# A helical minibinder against a Peronosporaceae protein

The surface our binder covers is built from several helices, with strands and loops alongside. Much of it is leucine, isoleucine, valine and phenylalanine, with polar and charged residues scattered among them. It belongs to a lipid-binding serum glycoprotein N-terminal domain-containing protein from Peronosporaceae.

Here is the target: MKLLLTTVATALTLFNANAADLSDCVAVNFTERSTDFASLNAVLDLAVSSNLLSSFIEDPLIIEEANVAAESFSLLGMDFNFTADIKQLNITGITTVVPRHINVTSRNSLQLGADFSGNLQVSATIELEVEQLNHQWYQICWTDILHPVTCPPAVIDVDVTLGLDLLTLGLNGTFDMLGCAAGVATSECTNVTVSNILTYALTNKLDLLVSRVLTRFVDASIQDLAVGFDSITALDFAFKGQSVLITQLTSALLDFTANEINKKGTTYKIVIEVVNKLAVAILNKVIEDQLEPKFEATCLGTR

And here is our starting minibinder, 72 residues long, which meets it with two helices: GDDDDRRRRRDDDDDDERRAALALLAITAALKQLSKESKKSKNFEGKIKLFFLAIAMIYFILFAVFFFVDDD

Backbone model:
Amino acid sequence: MKLLLTTVATALTLFNANAADLSDCVAVNFTERSTDFASLNAVLDLAVSSNLLSSFIEDPLIIEEANVAAESFSLLGMDFNFTADIKQLNITGITTVVPRHINVTSRNSLQLGADFSGNLQVSATIELEVEQLNHQWYQICWTDILHPVTCPPAVIDVDVTLGLDLLTLGLNGTFDMLGCAAGVATSECTNVTVSNILTYALTNKLDLLVSRVLTRFVDASIQDLAVGFDSITALDFAFKGQSVLITQLTSALLDFTANEINKKGTTYKIVIEVVNKLAVAILNKVIEDQLEPKFEATCLGTR
Amino acid sequence: GDDDDRRRRRDDDDDDERRAALALLAITAALKQLSKESKKSKNFEGKIKLFFLAIAMIYFILFAVFFFVDDD
Repeated sequence: MKLLLTTVATALTLFNANAADLSDCVAVNFTERSTDFASLNAVLDLAVSSNLLSSFIEDPLIIEEANVAAESFSLLGMDFNFTADIKQLNITGITTVVPRHINVTSRNSLQLGADFSGNLQVSATIELEVEQLNHQWYQICWTDILHPVTCPPAVIDVDVTLGLDLLTLGLNGTFDMLGCAAGVATSECTNVTVSNILTYALTNKLDLLVSRVLTRFVDASIQDLAVGFDSITALDFAFKGQSVLITQLTSALLDFTANEINKKGTTYKIVIEVVNKLAVAILNKVIEDQLEPKFEATCLGTR
Repeated sequence: GDDDDRRRRRDDDDDDERRAALALLAITAALKQLSKESKKSKNFEGKIKLFFLAIAMIYFILFAVFFFVDDD
């Protein structure tokens, strides 16, 4: 009777005391795990030398017909909507990717990256439909100068070619993870076993492995991204259509030539800054939407 | 002492080799499955999503193997 009542009271206390799990956990300090990162980086080197990454990557990556959501823009004091349909997208050179070693930059910060050892080339055929908004009868219809009263939309075909030599991607992020405090039994801290990984791999259930790793996370965020390249080897925009808007589009892109960007001056800095800011925002949104719901902020195993 | 030091280094190297083999096996399985699913997808969003998932899976497998797996 006395032992049973003590056992029930203990069980009820555990069900009601969520904070007890946090007292068993301490923040992981990456600077104390250098041998683990060295071993992890050795596996990345083996994956590169064994061509593992190239065997999974579609190269060329070819996408036939994709709808792209429309955007609006203002030009010469007028508003336009455009929608884009990608008729074909062709990307080559992805298999030249070489992951960088993971570098520890602080107790909770890592630097990741990838370098492309060859030429990355993108070719796209895009169909734009452009509509001049709020057109009045007394204004020029830039989408169809021959029909100024109705001002119908213009269809503009765009062929884009972009080639990049030696693209480099660097990424700095913070990752707050929990490990077990000293004195916590190994059996209570175990989250994954060799048998679990083999079973998940052989049964195509590696998403369960991801979920087990994410239980240890408190937070994750991308701080900055560094994009660079040696040179643009191709940059071409070919606009086709019967709209005078093509002249305006061509003029707006005059400063975005391969020669001007390859000087690594103001045009280059604008392009890199825009890409970096957008990429950081997108990556943090992906973390917020796809990963953070699976963070459990615990160091205790999933028994 | 020298024999003990050499034996300890060999045991550590063997454990690292076993963990590397486990990681490469699991990464190969994950990439094969995601590549199969990527080849079925015809839209841009599906292919890009599967590409980023494949990259993320590599890092999660590596963390699982080297940070969270108990040695037998």

Every structure and every effect on binding that we discuss comes from computation, with nothing measured. In each trial, a script makes one or more swaps in the best design so far, which we call the parent. The swaps are always in the binder.

## The faces of the two helices

We begin with L22Y, L31Y and F68H, and predicted affinity falls sharply. In the parent, L22 rests on the target's V194, I197 and L198, L31 on its L52 and F56, and F68 on its M177, V213 and R216. Each swap brings a polar group to a largely oily patch, which may be the trouble. But the variant cannot be placed reliably on the target, and we cannot single out one swap.

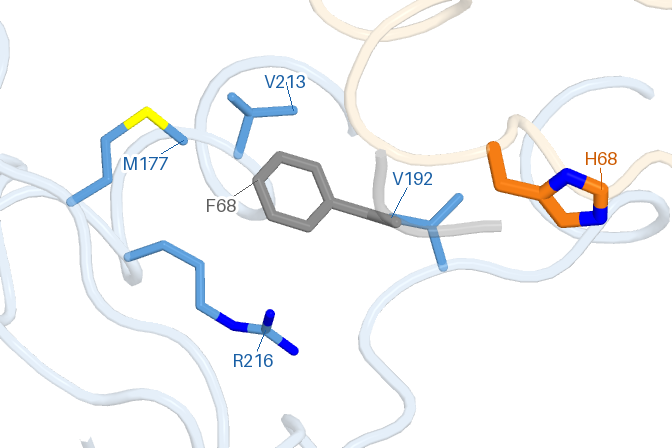
F68H is laid onto the parent's pose near target M177, V213 and R216, with the old side chain gray, the new one orange and target residues blue. Dashes in these pictures mark polar contacts in a single prediction; the text goes by what most predictions agree on, which may be fewer bonds.

Next come K47Y, Y59M and I61Y, a combination far inferior by the score. The parent's K47 forms a salt bridge with target E58 and lies along target L61 and I63. Binder Y59 touches target I102, while binder I61 only grazes the surface. Tyrosine cannot replace lysine's charge, which is one plausible cost, although no dependable pose emerges to check it.

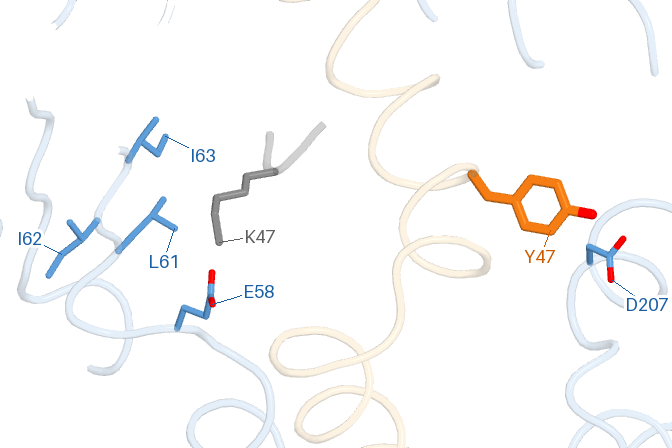
K47Y is overlaid on the parent's pose beside target E58, L61 and I63.

Now take L22R alone: it is predicted to diminish binding greatly. The leucine sits against target V194, I197 and L198, none of which has a side chain that can pair with a charge. The variant's placement is uncertain, but we can infer that a long, charged residue suits this patch poorly.

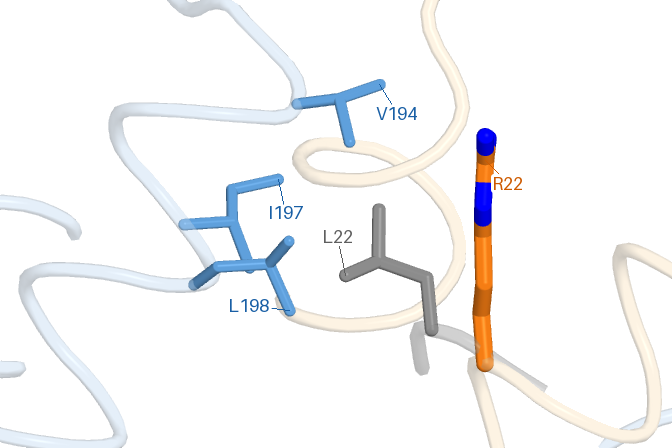
L22R is shown on the parent's pose with target V194, I197 and L198.

On the second helix, F63D is expected to reduce affinity severely. The parent's ring leans on target F37, and with aspartate there is no convincing bound arrangement. We probably pay twice, by losing aromatic packing and by asking a carboxylate to give up its water.

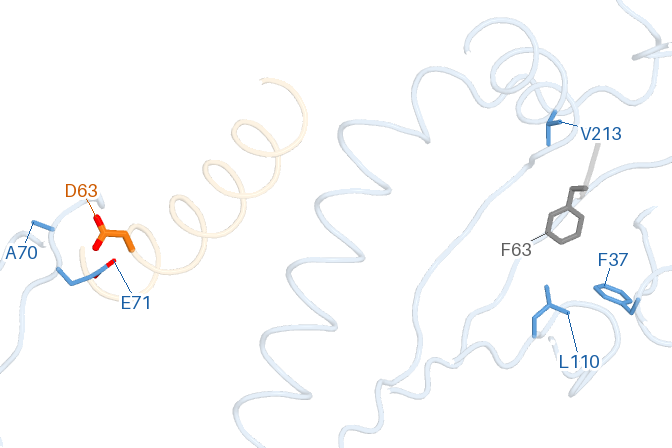
F63D is superimposed on the parent's pose, with target F37, L110 and V213 drawn.

## The loop after the second helix

We try V69A, and predicted affinity rises substantially. Valine touches target V192, T193, V194 and I197, whereas alanine keeps T193 and V194. Contacts also shift farther away: binder L31 and I58 gain target L53, and binder F51 gains target I57. Others disappear, including those of binder M57 with target V210 and binder F60 with target L214.

Why should less side chain help? The local contacts do not explain it, though the smaller residue may let the whole binder settle differently. We carry V69A forward in the new parent.

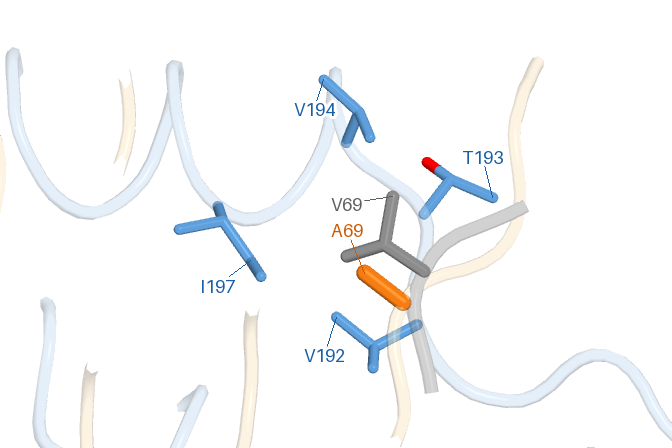
V69A appears with target V192, T193, V194 and I197.

## The target's strands and their neighbours

Together, L31W, S38E and F51L are predicted to weaken binding markedly. In the parent, L31 nestles against target L52, L53 and F56, and S38 hydrogen-bonds to target E58. Binder F51 reaches target I57, I94, V97 and F116. Tryptophan could crowd its site, glutamate could repel E58, and leucine could leave a gap. With no trustworthy pose, all three remain possibilities.

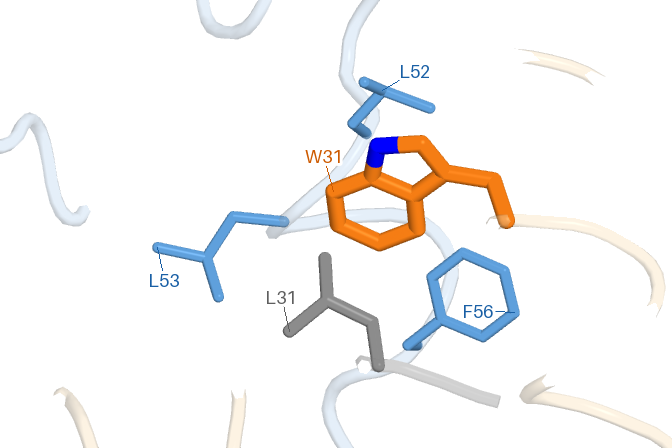
L31W is laid onto the parent's pose beside target L52, L53 and F56.

With Y59L alone, predicted affinity drops steeply. In this parent, the tyrosine lies against target P99, I102 and L112 and hydrogen-bonds to the backbone of target R100 and G113. Leucine is hydrophobic too, but has neither the ring nor the hydroxyl. Its pose is unresolved, yet the result suggests that greasiness alone is not enough here.

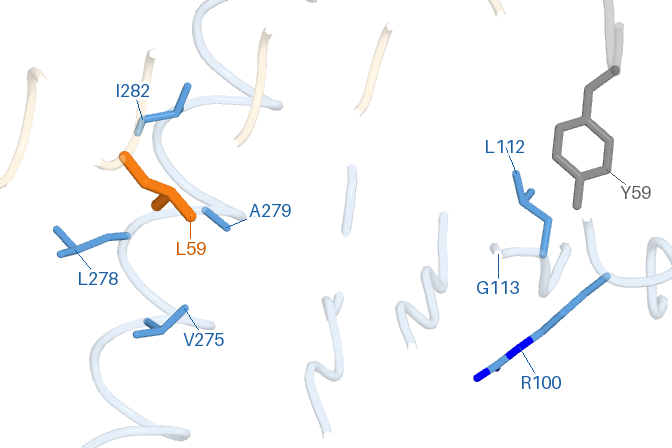
Y59L is overlaid on the parent's pose, with target R100, L112 and G113 among the residues drawn.

The trio K32M, K47A and D72P is much inferior by the score. Methionine at 32 keeps the contact with target F56. Alanine at 47 still touches target I63, but loses L61 and the salt bridge to E58. Proline at 72 gives up the aspartate's hydrogen bonds to target T193 and S195, and nearby binder D70 loses its backbone bond to target V194. Those missing polar links are a likely cause, though we cannot divide the blame.

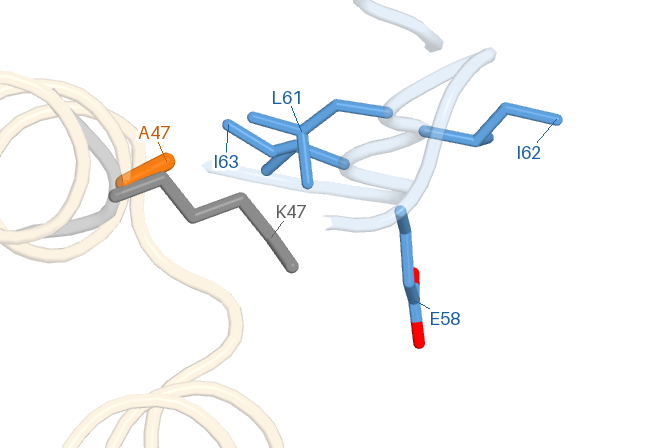
K47A is shown with target E58, L61, I62 and I63.

We move to A26T, F44I and I58V, which are expected to reduce affinity considerably. Threonine makes firmer contact with target I197 and A201 than alanine does. Isoleucine at 44 keeps target I63 and L89 and adds A66. However, the shorter valine at 58 lets go of target L53, as does binder L31. The contacts with target V210 and L214 also return, so the binder may be slipping back toward its seating before V69A.

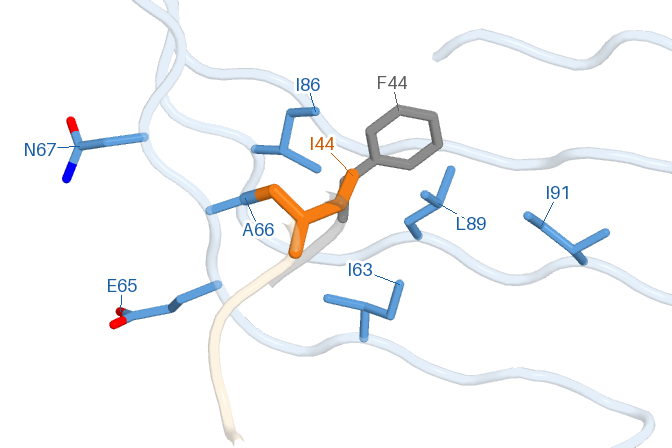
F44I is drawn with target I63, A66 and L89.

## Along the first helix

The swaps L22V, A26T and A29R are predicted to boost binding. In the parent, L22 reaches only target V194, while valine touches I197 and L198 as well. T26 sits against target A201 and L206, where alanine makes only glancing contact with the target. R29 keeps alanine's contact with target A201, adds L202, and hydrogen-bonds to both their backbones and to target N204. Binder R18 also picks up a hydrogen bond to target S195.

Arginine plausibly fits at 29 because it finds polar partners, which the patch around binder position 22 seems to lack. Still, no swap is isolated, and A26T also belongs to the previous, losing trial. All three join V69A in the new parent.

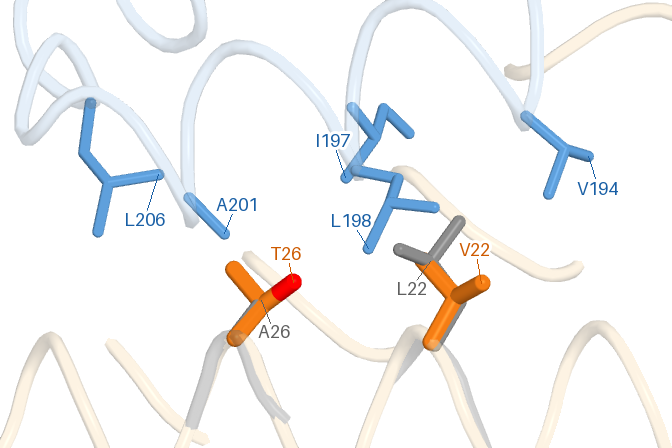
L22V and A26T appear with target V194, I197, L198, A201 and L206.

## The aromatic stretch of the second helix

With L24R, Y59F and F67Y, predicted affinity falls a long way. The parent's L24 meets target V43, L46 and A47, an unpromising home for a charge. Its F67 lies among target V28, F30, R33 and F37. We add a hydroxyl there and remove one at 59, where it probably supplies the bonds to the target's backbone. Any of these could matter, and the variant has no reliable pose to tell us more.

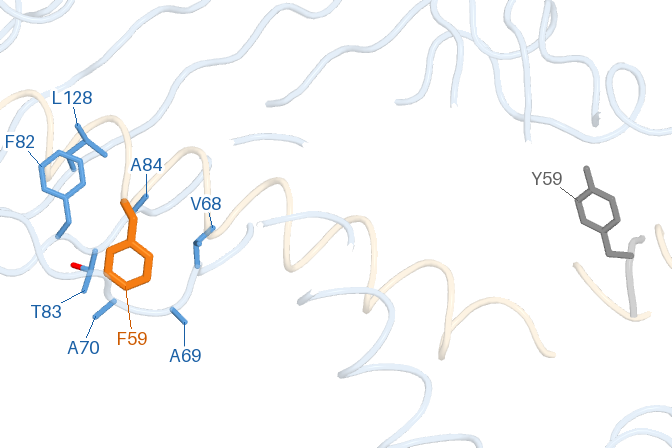
Y59F is laid onto the parent's pose, with target V68, F82 and L128 drawn.

Combining F44T, F66Q and D70L gives a design far inferior by the score. Binder F44 normally covers target I63 and L89, and F66 covers target S39, L40 and V43. Binder D70 hydrogen-bonds to target T190 and, backbone to backbone, to V192 and V194. We make two packing residues polar and one polar residue oily, presumably a mismatch, although the new contacts cannot be established.

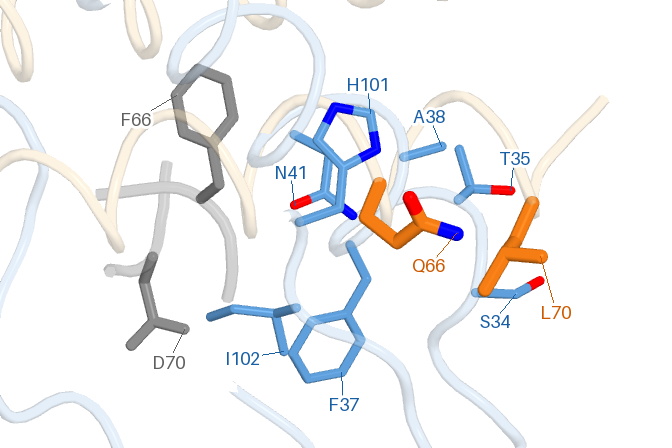
F66Q and D70L are overlaid on the parent's pose, with target F37, N41 and I102 drawn.

F67M on its own leaves predicted affinity about level. Methionine retains target F30, R33 and F37, trades V28 for D36, and preserves the hydrogen bond from its backbone to R33. A flexible nonpolar chain can apparently stand in for this ring. With no clear gain, the parent keeps F67.

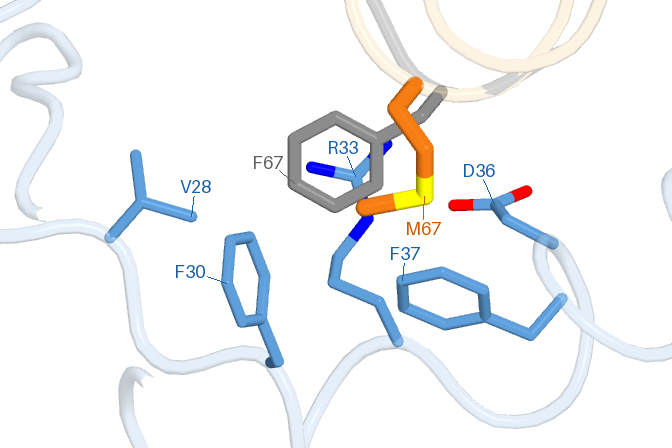
F67M is shown with target V28, F30, R33, D36 and F37.

Now K49G, F63Y and D71E: these are predicted to diminish binding heavily. Binder K49 has no lasting contact, and D71 merely brushes target T193, but F63 is set against target F30, F37 and M177. A hydroxyl may be unwelcome there, and glycine may loosen the binder's helix. The bound arrangement is too uncertain to choose between these ideas.

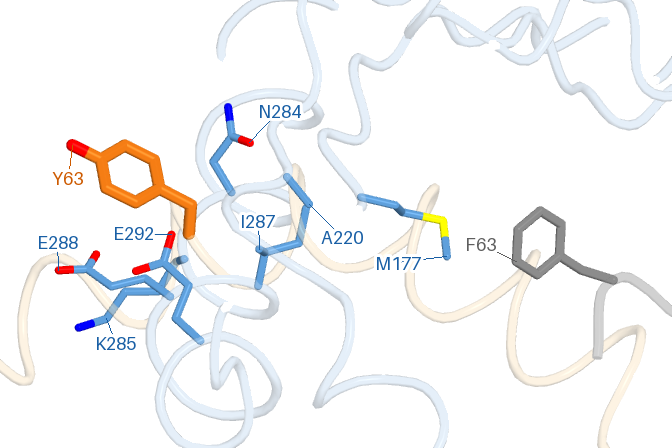
F63Y is superimposed on the parent's pose, with target M177, A220 and I287 drawn.

R19Q, K47M and F66V together are expected to reduce affinity sharply. The parent's R19 touches target V194, its K47 pairs with target E58, and its F66 spans target S39, L40 and V43. Methionine cannot form the salt bridge, and valine offers much less surface than phenylalanine. Both are reasonable suspects, but we have no credible pose for the variant.

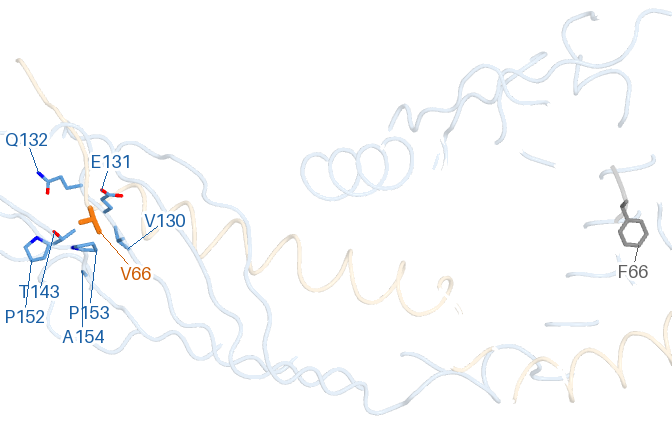
F66V is laid onto the parent's pose, with target V130, T143 and P152 drawn.

## The whole interface

Our best design carries L22V, A26T, A29R and V69A. Its predicted affinity is far above that of the start, and its interface is modelled with confidence.

Here is its sequence: GDDDDRRRRRDDDDDDERRAAVALLTITRALKQLSKESKKSKNFEGKIKLFFLAIAMIYFILFAVFFFADDD

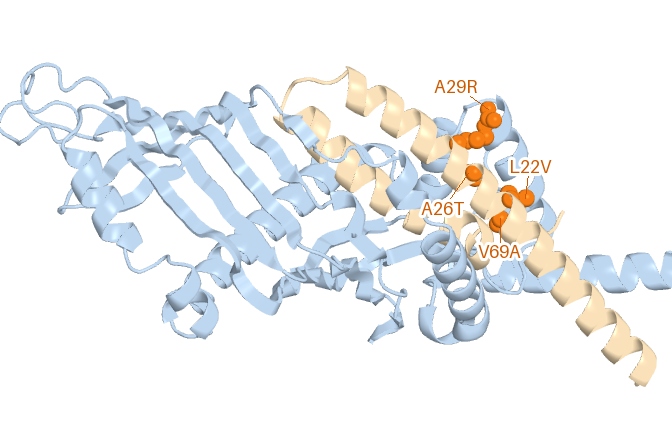
The final complex has the target in pale blue and the binder in pale orange, with side chains that differ from the start as orange spheres.

So what does this target want? The predictions favor a broad nonpolar face across both binder helices. Single swaps support tyrosine over leucine at 59, phenylalanine over aspartate at 63, and either phenylalanine or methionine at 67. Hydrophobic residues at 24, 31, 44, 51, 58, 66 and 68 extend that face, though they are only tested in combinations.

At binder position 69, the predictions favor a small alanine. On the first helix they favor V22, T26 and R29 as a set. They also favor designs that keep the polar links: binder K47 to target E58, and binder D70 and D72 to the target stretch from T190 to S195. What they discourage is putting charge into the oily patches, as at 22 and 63, or giving up side chains that both pack and make a polar bond, as Y59 does.